Our starting design is a 92-residue minibinder, and its target is a UBC core domain-containing protein from Protostomia.

Here is the target: MAQPTSSALRALALEYKSLLDEPVEGFRVKLVNDDNLFEWEVAIFGPPDTLYQGGYFKAHMKFPPDYPYSPPSIRFLTKVWHPNVYENGDLCISILHPPVDDPQSGELPCERWNPTQNVRTILLSVISLLNEPNTFSPANVDASVMYRRWRDSRGKDKEYENIIRSDPTSKLSKYVSVTYTQL

And here is the binder: SKRAKGMSWEEILELMKEINAQYKETGDEKYLDELIEIFDDYGDIVVKKLIEAVKKGEKNAKENYLFFGELAEQLIDFIIRRREREEGRGNR

Co-folded model of the target and the binder:
């Protein structure tokens, strides 16, 4: 068996180059430290037609030594009030969950991590989750309750929107997204 | 920021450039805090005028628009770094 760290290093180097050459729309990536492929910084621009439209979010991805056989983790550094983001910023998304059957999660085993996943597929799943929060097993119950009230009121209940905008990084984000959306 | 009071949007933008230059020269974070205050107080007015200027094709409008957005991004990064220092490199 090849050394797991060297295999992971080669996989990450190829993916990083690919994402620099052909970025995922709404995402920018860079290494936290230029000599460490196992820790990435990801800038995320809120998708259109979501409450996060115009937002700018920053996260760290940490990769395990046996990548891609084990999933990375994602933690938001900017405040993200979302049913599937823990208060400490950790992202709870099925694609990053280990390939074990947990019926209490409400997640199918086929939705979980498998070694054919990569950063590109992870980033697309994050976009999907921002568009459609998972309320079955929320990481943040209070956010899930607020999201449902907002959704069910067709946007008339403003509590969810207001708490999303309360952080200083959120207040500044609307000025970053203007630059991103290109006039 | 008291320095921006009574200024036109163009004067506020030039003040923001001056404060940013003072930060770049000194490294003193007080200038970044002043910039955050200016965004909080005047950001919506300035960005609205910048968008209008870009649409009209005014001289330097696109450059000023990019400066404004990039400065906001740098201020977000500053807030993140400061929080990390206060938390002791993820000790919380």
């Amino acid at each position: 068996m090849a050394q797991p760290t060297s295999s992971a290093l080669r996989a990450l180097a190829l993916e990083y180059k690919s994402l620099l050459d052909e970025p995922v729309e709404g995402f920018r990536v860079k290494l936290v430290n230029d000599d460490n492929l196992f820790e990435w910084e990801v800038a995320i621009f809120g998708p259109p037609d979501t409450l996060y439209q115009g937002g700018y979010f920053k996260a760290h991805m940490k990769f395990p030594p046996d990548y891609p056989y084990s999933p990375p983790s994602i933690r938001f550094l900017t405040k993200v009030w979302h049913p599937n983001v823990y208060e400490n910023g950790d992202l709870c998304i099925s694609i990053l969950h280990p390939p074990v059957d947990d019926p209490q999660s409400g997640e199918l085993p086929c939705e979980r991590w498998n070694p054919t996943q990569n950063v590109r597929t992870i980033l697309l799943s994050v976009i999907s989750l921002l568009n459609e929060p998972n309320t079955f097993s929320p990481a943040n119950v209070d956010a899930s309750v607020m999201y449902r009230r907002w959704r069910d009121s067709r946007g008339k209940d403003k509590e969810y929107e207001n708490i999303i905008r309360s952080d200083p990084t959120s207040k500044l984000s609307k000025y970053v997204s203007v630059t991103y959306t290109q006039l | 920021s008291k320095r921006a009071k009574g200024m036109s949007w163009e004067e506020i933008l030039e003040l923001m450039k001056e404060i940013n230059a003072q930060y770049k020269e000194t490294g003193d974070e007080k200038y970044l805090d002043e910039l955050i205050e200016i965004f909080d107080d005047y950001g919506d007015i300035v960005v609205k005028k910048l968008i209008e200027a870009v649409k009209k094709g005014e001289k330097n409008a696109k450059e000023n628009y990019l400066f404004f957005g990039e400065l906001a991004e740098q201020l977000i990064d500053f807030i993140i770094r400061r929080r990390e220092r206060e938390e002791g490199r993820g000790n919380r």

Every structure and binding outcome we discuss is predicted from modeled complexes, not measured.

The binder lays its second and third helices against the target. Its F39, V47, F68, A72 and L75 gather around L172 and Y175 on a target helix, while its I76 and I80 reach Y56 and K58 on a target strand. Binder D44, E73, D77 and R83 form salt bridges with target K174, R28, K58 and D167, respectively. Each step alters the best binder so far, which we call the working design.

## Step 1: I51L/I79H

What I51L/I79H does, basically, is boost predicted binding. On helix 2, I51 has no lasting contact, whereas L51 grazes target Q182. On helix 3, I79 rests against target P168 and T169, and the more polar histidine keeps only T169. Binder R83 also gains a hydrogen bond to the backbone of target L77. We cannot divide the credit, and both substitutions go forward.

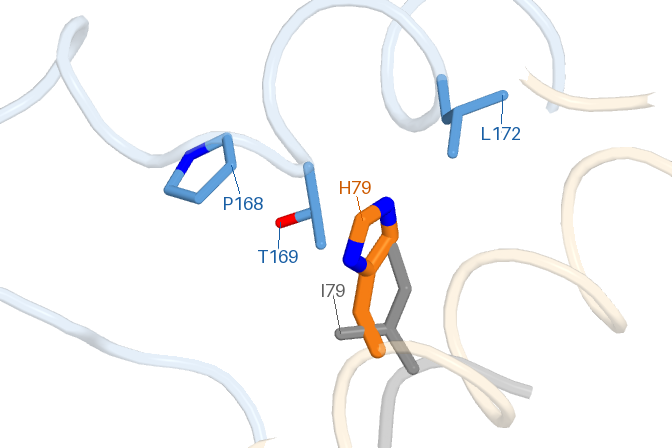
I79H near target P168, T169 and L172, with the old side chain gray, the new one orange and target residues blue. Each close-up shows one of several predicted models, with close polar atoms joined by dashes; the description keeps to bonds found in a majority of the models.

## Step 2: A72V/R83E

If A72V/R83E is applied, predicted binding drops sharply. In the working design, A72 lies against target Y175, while R83 bonds to the backbone of target L77 and leans on target K79. The variant cannot be placed reliably, so we have no new contacts to read. Crowding by valine or the charge reversal could be responsible.

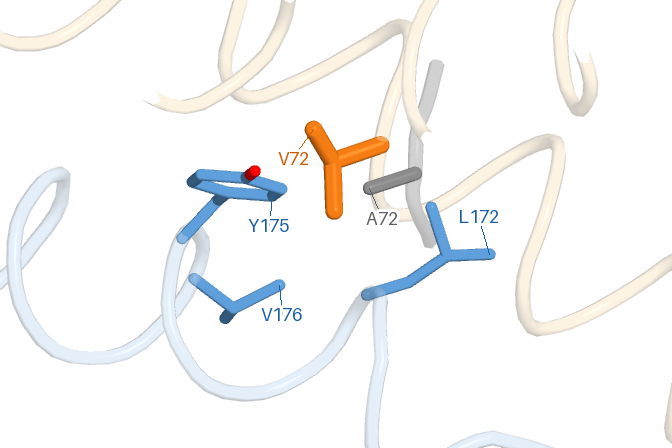
A72V with target L172, Y175 and V176.

## Step 3: G43Y/R89N

With G43Y/R89N installed, the binder is expected to prove far inferior. G43, on helix 2, just brushes target Y175, and loop residue R89 has no regular partner. Again, no dependable arrangement emerges. A tyrosine ring may not fit where glycine sits, though this pair does not isolate it.

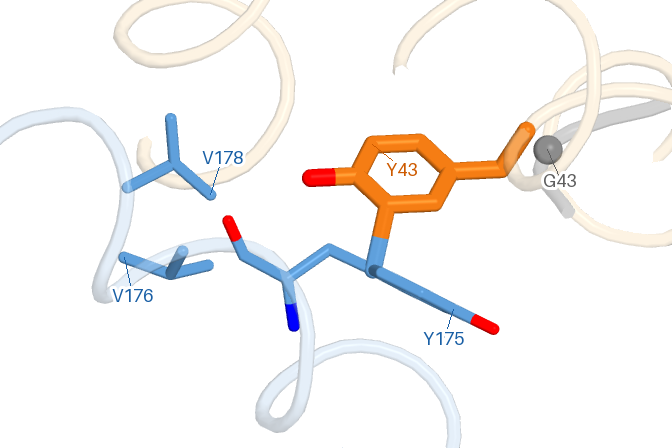
G43Y beside target Y175, V176 and V178.

## Step 4: Y65L

In the Y65L variant, predicted recognition of the target improves over the working design. The tyrosine on helix 3 touches target V178, Q182 and L183 and hydrogen-bonds to the V178 backbone. Leucine keeps only Q182, but binder L51 now meets target V178, and binder K62 meets target L183. Perhaps the smaller side chain lets its neighbors settle closer. Y65L joins the working design.

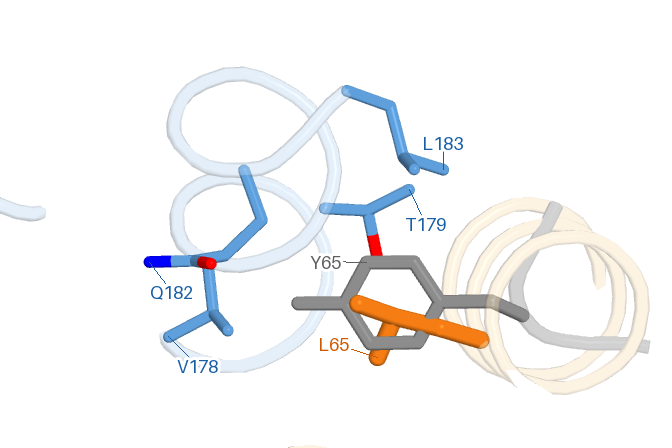
Y65L among target V178, T179, Q182 and L183.

## Step 5: V47Y

We evaluate V47Y, and this binder is predicted to bind more weakly than the working design. Valine on helix 2 contacts target Y175, and tyrosine adds target V178. Binder A72 gains contacts too, but binder L51 and L65 both lose target Q182, and binder D40 loses a backbone hydrogen bond with target K171. The ring seems to disturb the wider fit, so valine stays.

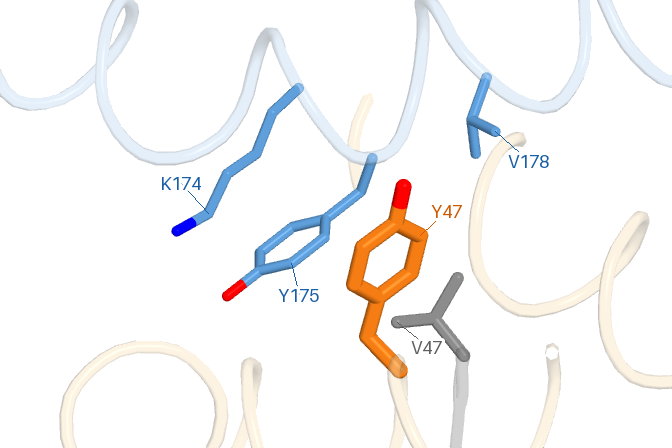
V47Y with target K174, Y175 and V178.

## Step 6: D44A/I45L

Basically, D44A/I45L moves predicted binding almost nowhere. Alanine gives up the salt bridges to target K171 and K174 and a hydrogen bond to target Y175, keeping only the backbone bond to that tyrosine. Binder position 45 stays off the interface. Those bridges apparently add little, perhaps because water competes for the charges. Neither substitution is kept.

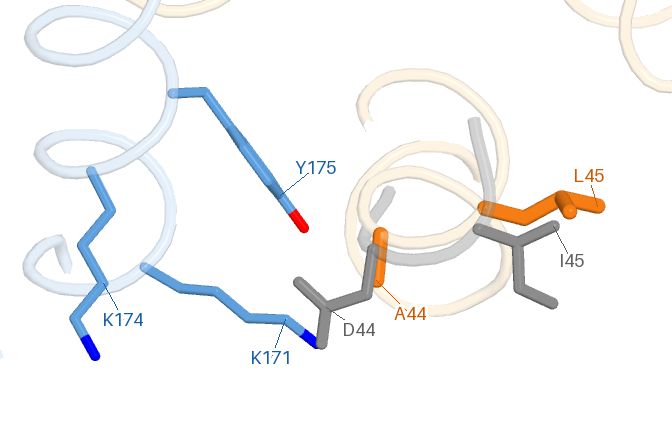
D44A/I45L with target K171, K174 and Y175.

## Step 7: D44A/V47L

What D44A/V47L does is reduce predicted binding. Alanine sheds the same polar contacts as before. Leucine reaches target V178 as well as Y175, while binder L65 loses target Q182, as it does with V47Y. Extra bulk is a suspect, but the two substitutions may be acting together.

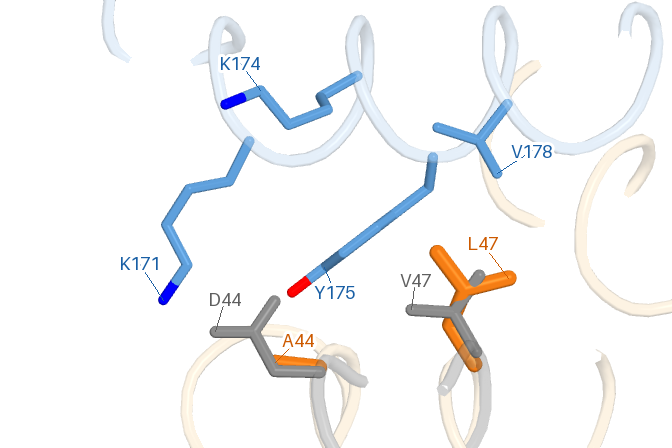
D44A/V47L near target K171, K174, Y175 and V178.

## Step 8: K48E/R82Q

If we apply K48E/R82Q, computed binding stays roughly flat. Neither position, one on helix 2 and one on helix 3, engages the target before or after, which may be why altering their charges matters so little. Binder I80 slips off target K58 at no evident cost, and the working design stands.

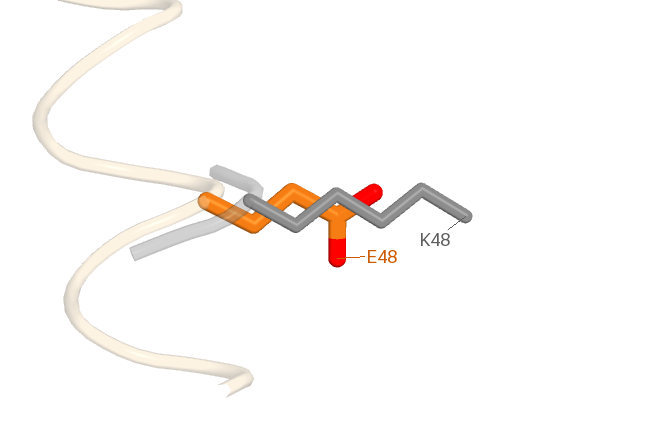
K48E, with no target residue near enough to draw.

## Step 9: D33E/V47L

With D33E/V47L installed, we have a roughly equivalent binder in the prediction. Position 33 on helix 2 remains out of contact. L47 again adds target V178 to Y175, and binder I76 loses target T169. So leucine can be tolerated here, and the decline in step 7 may depend on pairing it with D44A. We keep neither substitution.

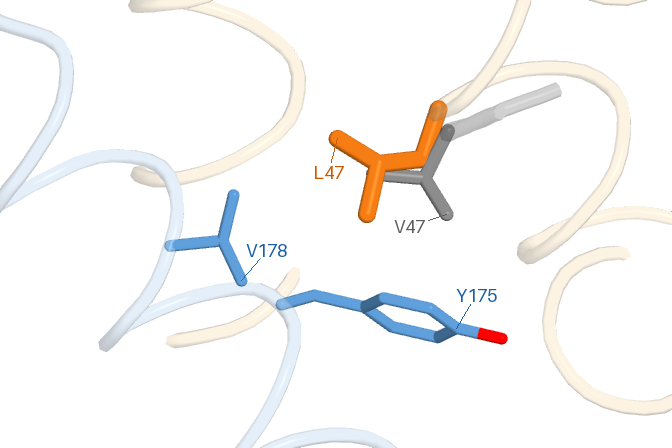
V47L beside target Y175 and V178.

## Step 10: G69M/H79I

In the G69M/H79I variant, modeled recognition is far poorer than in the working design. G69, on helix 3, skims target Y175, V176 and T179. Methionine presses against target V178 and T179, while binder D40, K62 and L65 lose their holds on target K171, L183 and Q182. H79I restores the original isoleucine and its contact with target P168. Methionine plausibly wedges the helices apart, though the reversion may contribute.

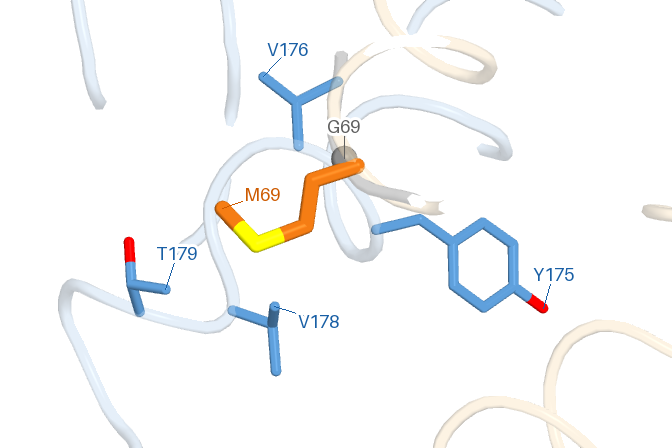
G69M facing target Y175, V176, V178 and T179.

## Step 11: N91P

Next we evaluate N91P, which is predicted to bind about as strongly as the working design. This loop position has no stable target contact as either asparagine or proline. Binder R89 comes near target R75, positive against positive, without an apparent penalty. The proline is not retained.

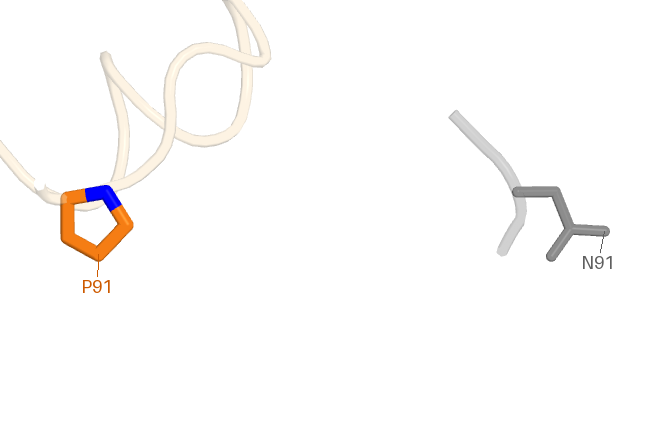
N91P, with the old binder overlaid on the new pose and no target residue close enough to show.

## Step 12: K49R

Basically, K49R pushes expected binding neither up nor down. One positive side chain replaces another on helix 2, and neither holds on to the target, so there is presumably little to gain. Lysine stays.

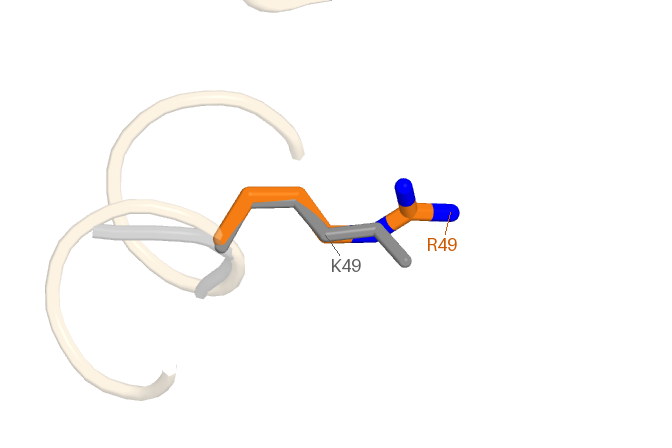
K49R, with no target residue within drawing range.

## Step 13: K62E/E63D

What K62E/E63D does is leave predicted binding much as it was. On helix 3, glutamate 62 rests against target L183 as lysine does, suggesting that this contact uses the side chain's carbon stem more than its charge. Binder position 63 stays unengaged, and binder I80 loses target K58. The pair does not go forward.

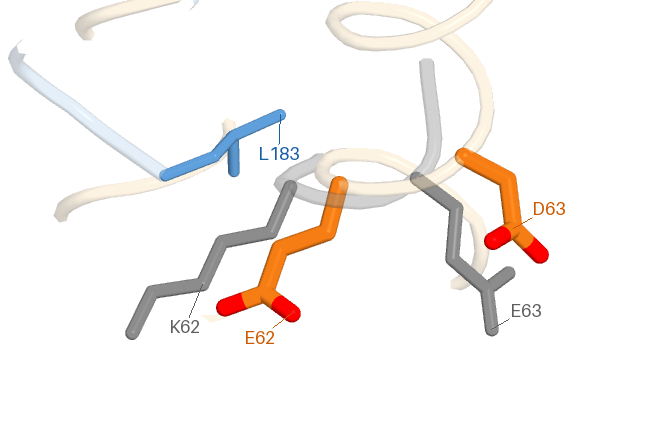
K62E/E63D with target L183.

## Step 14: A72L

If A72L is applied, modeled binding goes down steeply. Alanine only lightly touches target L172, Y175 and V176, whereas leucine bears against them. Meanwhile, binder K62, F68 and I76 lose target L183, Y175 and T169, respectively. The patch is hydrophobic, but it seems to lack room for leucine, which also fits the result with valine in step 2.

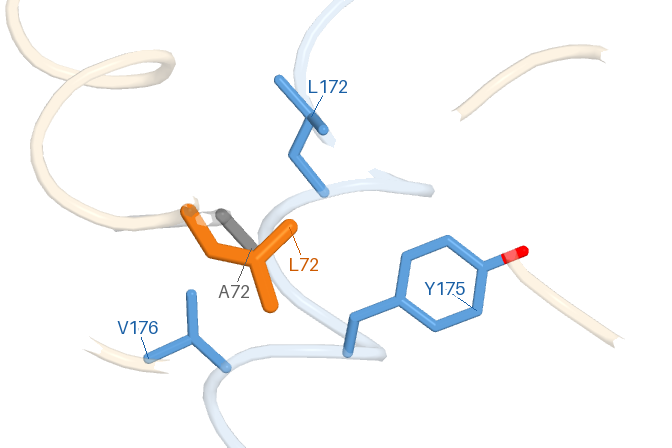
A72L against target L172, Y175 and V176.

## Step 15: G43M/V54E

With G43M/V54E in place, the binder is predicted to be much inferior. Methionine turns a glancing contact with target Y175 into a full one, while binder position 54 only grazes target Q182 either way. Binder I76 loses target S173, and binder I80 loses target K58. As in step 3, bulk at 43 is a likely culprit, but neither step tests it alone.

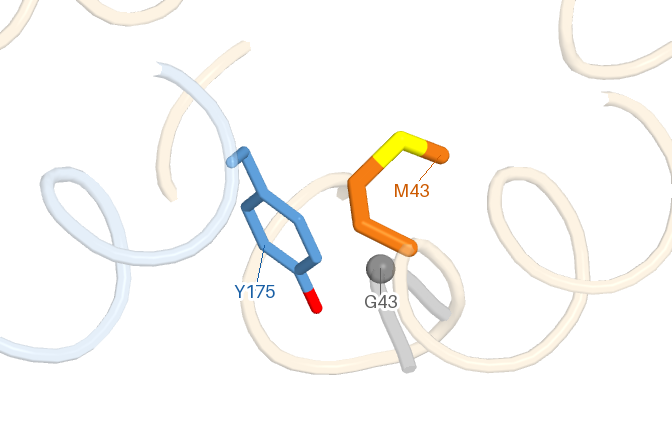
G43M next to target Y175.

## Step 16: D77L

In the D77L variant, computed recognition is much poorer than in the working design. Aspartate on helix 3 forms a salt bridge with target K58. Leucine still touches that lysine but cannot balance its charge, and binder I80 comes away from target K58 and L77. Since I80 loses K58 harmlessly in other steps, the missing bridge is probably the larger problem.

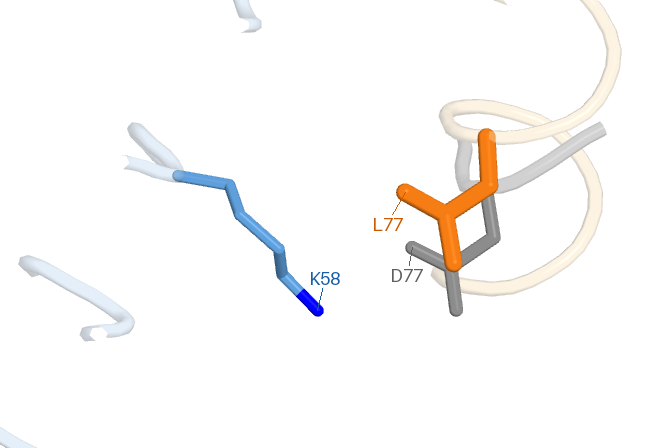
D77L beside target K58.

## Step 17: E73M

We evaluate E73M, and its predicted binding is weaker than the working design's. Glutamate on helix 3 pairs with target R28 and K58, hydrogen-bonds to target Y56, and lies against Y56 and V176. Methionine preserves the packing but none of the polar bonds, so filling the space is apparently not enough. Glutamate stays.

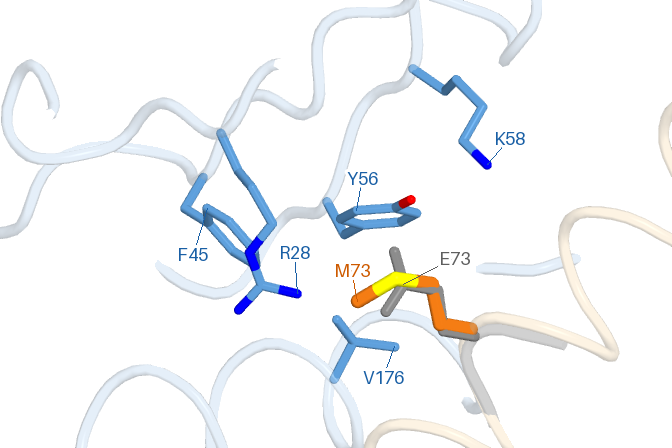
E73M among target R28, F45, Y56, K58 and V176.

## The resulting design

The best design overall is I51L/Y65L/I79H, with a confidently modeled interface and far better predicted binding than the start.

Its sequence is: SKRAKGMSWEEILELMKEINAQYKETGDEKYLDELIEIFDDYGDIVVKKLLEAVKKGEKNAKENLLFFGELAEQLIDFHIRRREREEGRGNR

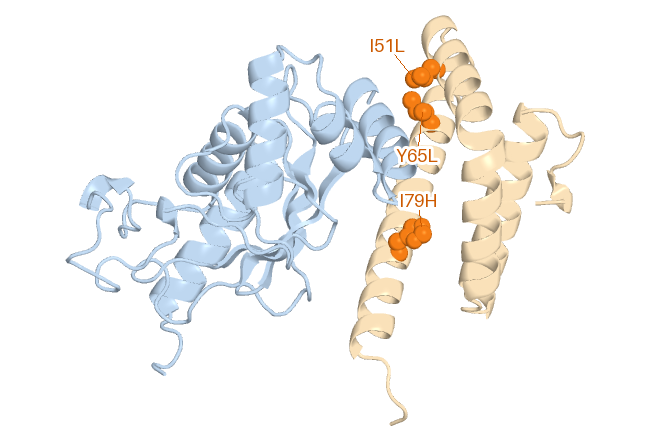
The whole final complex, with the target pale blue, the binder pale orange and side chains that differ from the start as orange spheres.

So what does this target want? The predictions favor a hydrophobic face, with binder F39, V47, F68, L75 and I76 around target L172 and Y175. They favor acidic side chains at binder 73 and 77, opposite the positive patch of target R28 and K58, while the charge at binder 44 looks more dispensable. Near target Q182, they prefer leucine to tyrosine at binder 65. Binder L51 and H79 are supported as a pair.

Above all, they favor keeping binder G43, G69 and A72 small. Every variant that enlarges one of them fares far worse, although only position 72 is tested alone. Substitutions confined to positions off the interface make little difference. For predicted binding, then, avoid replacing those two acids with hydrophobic residues, and avoid adding bulk where the helices already meet closely.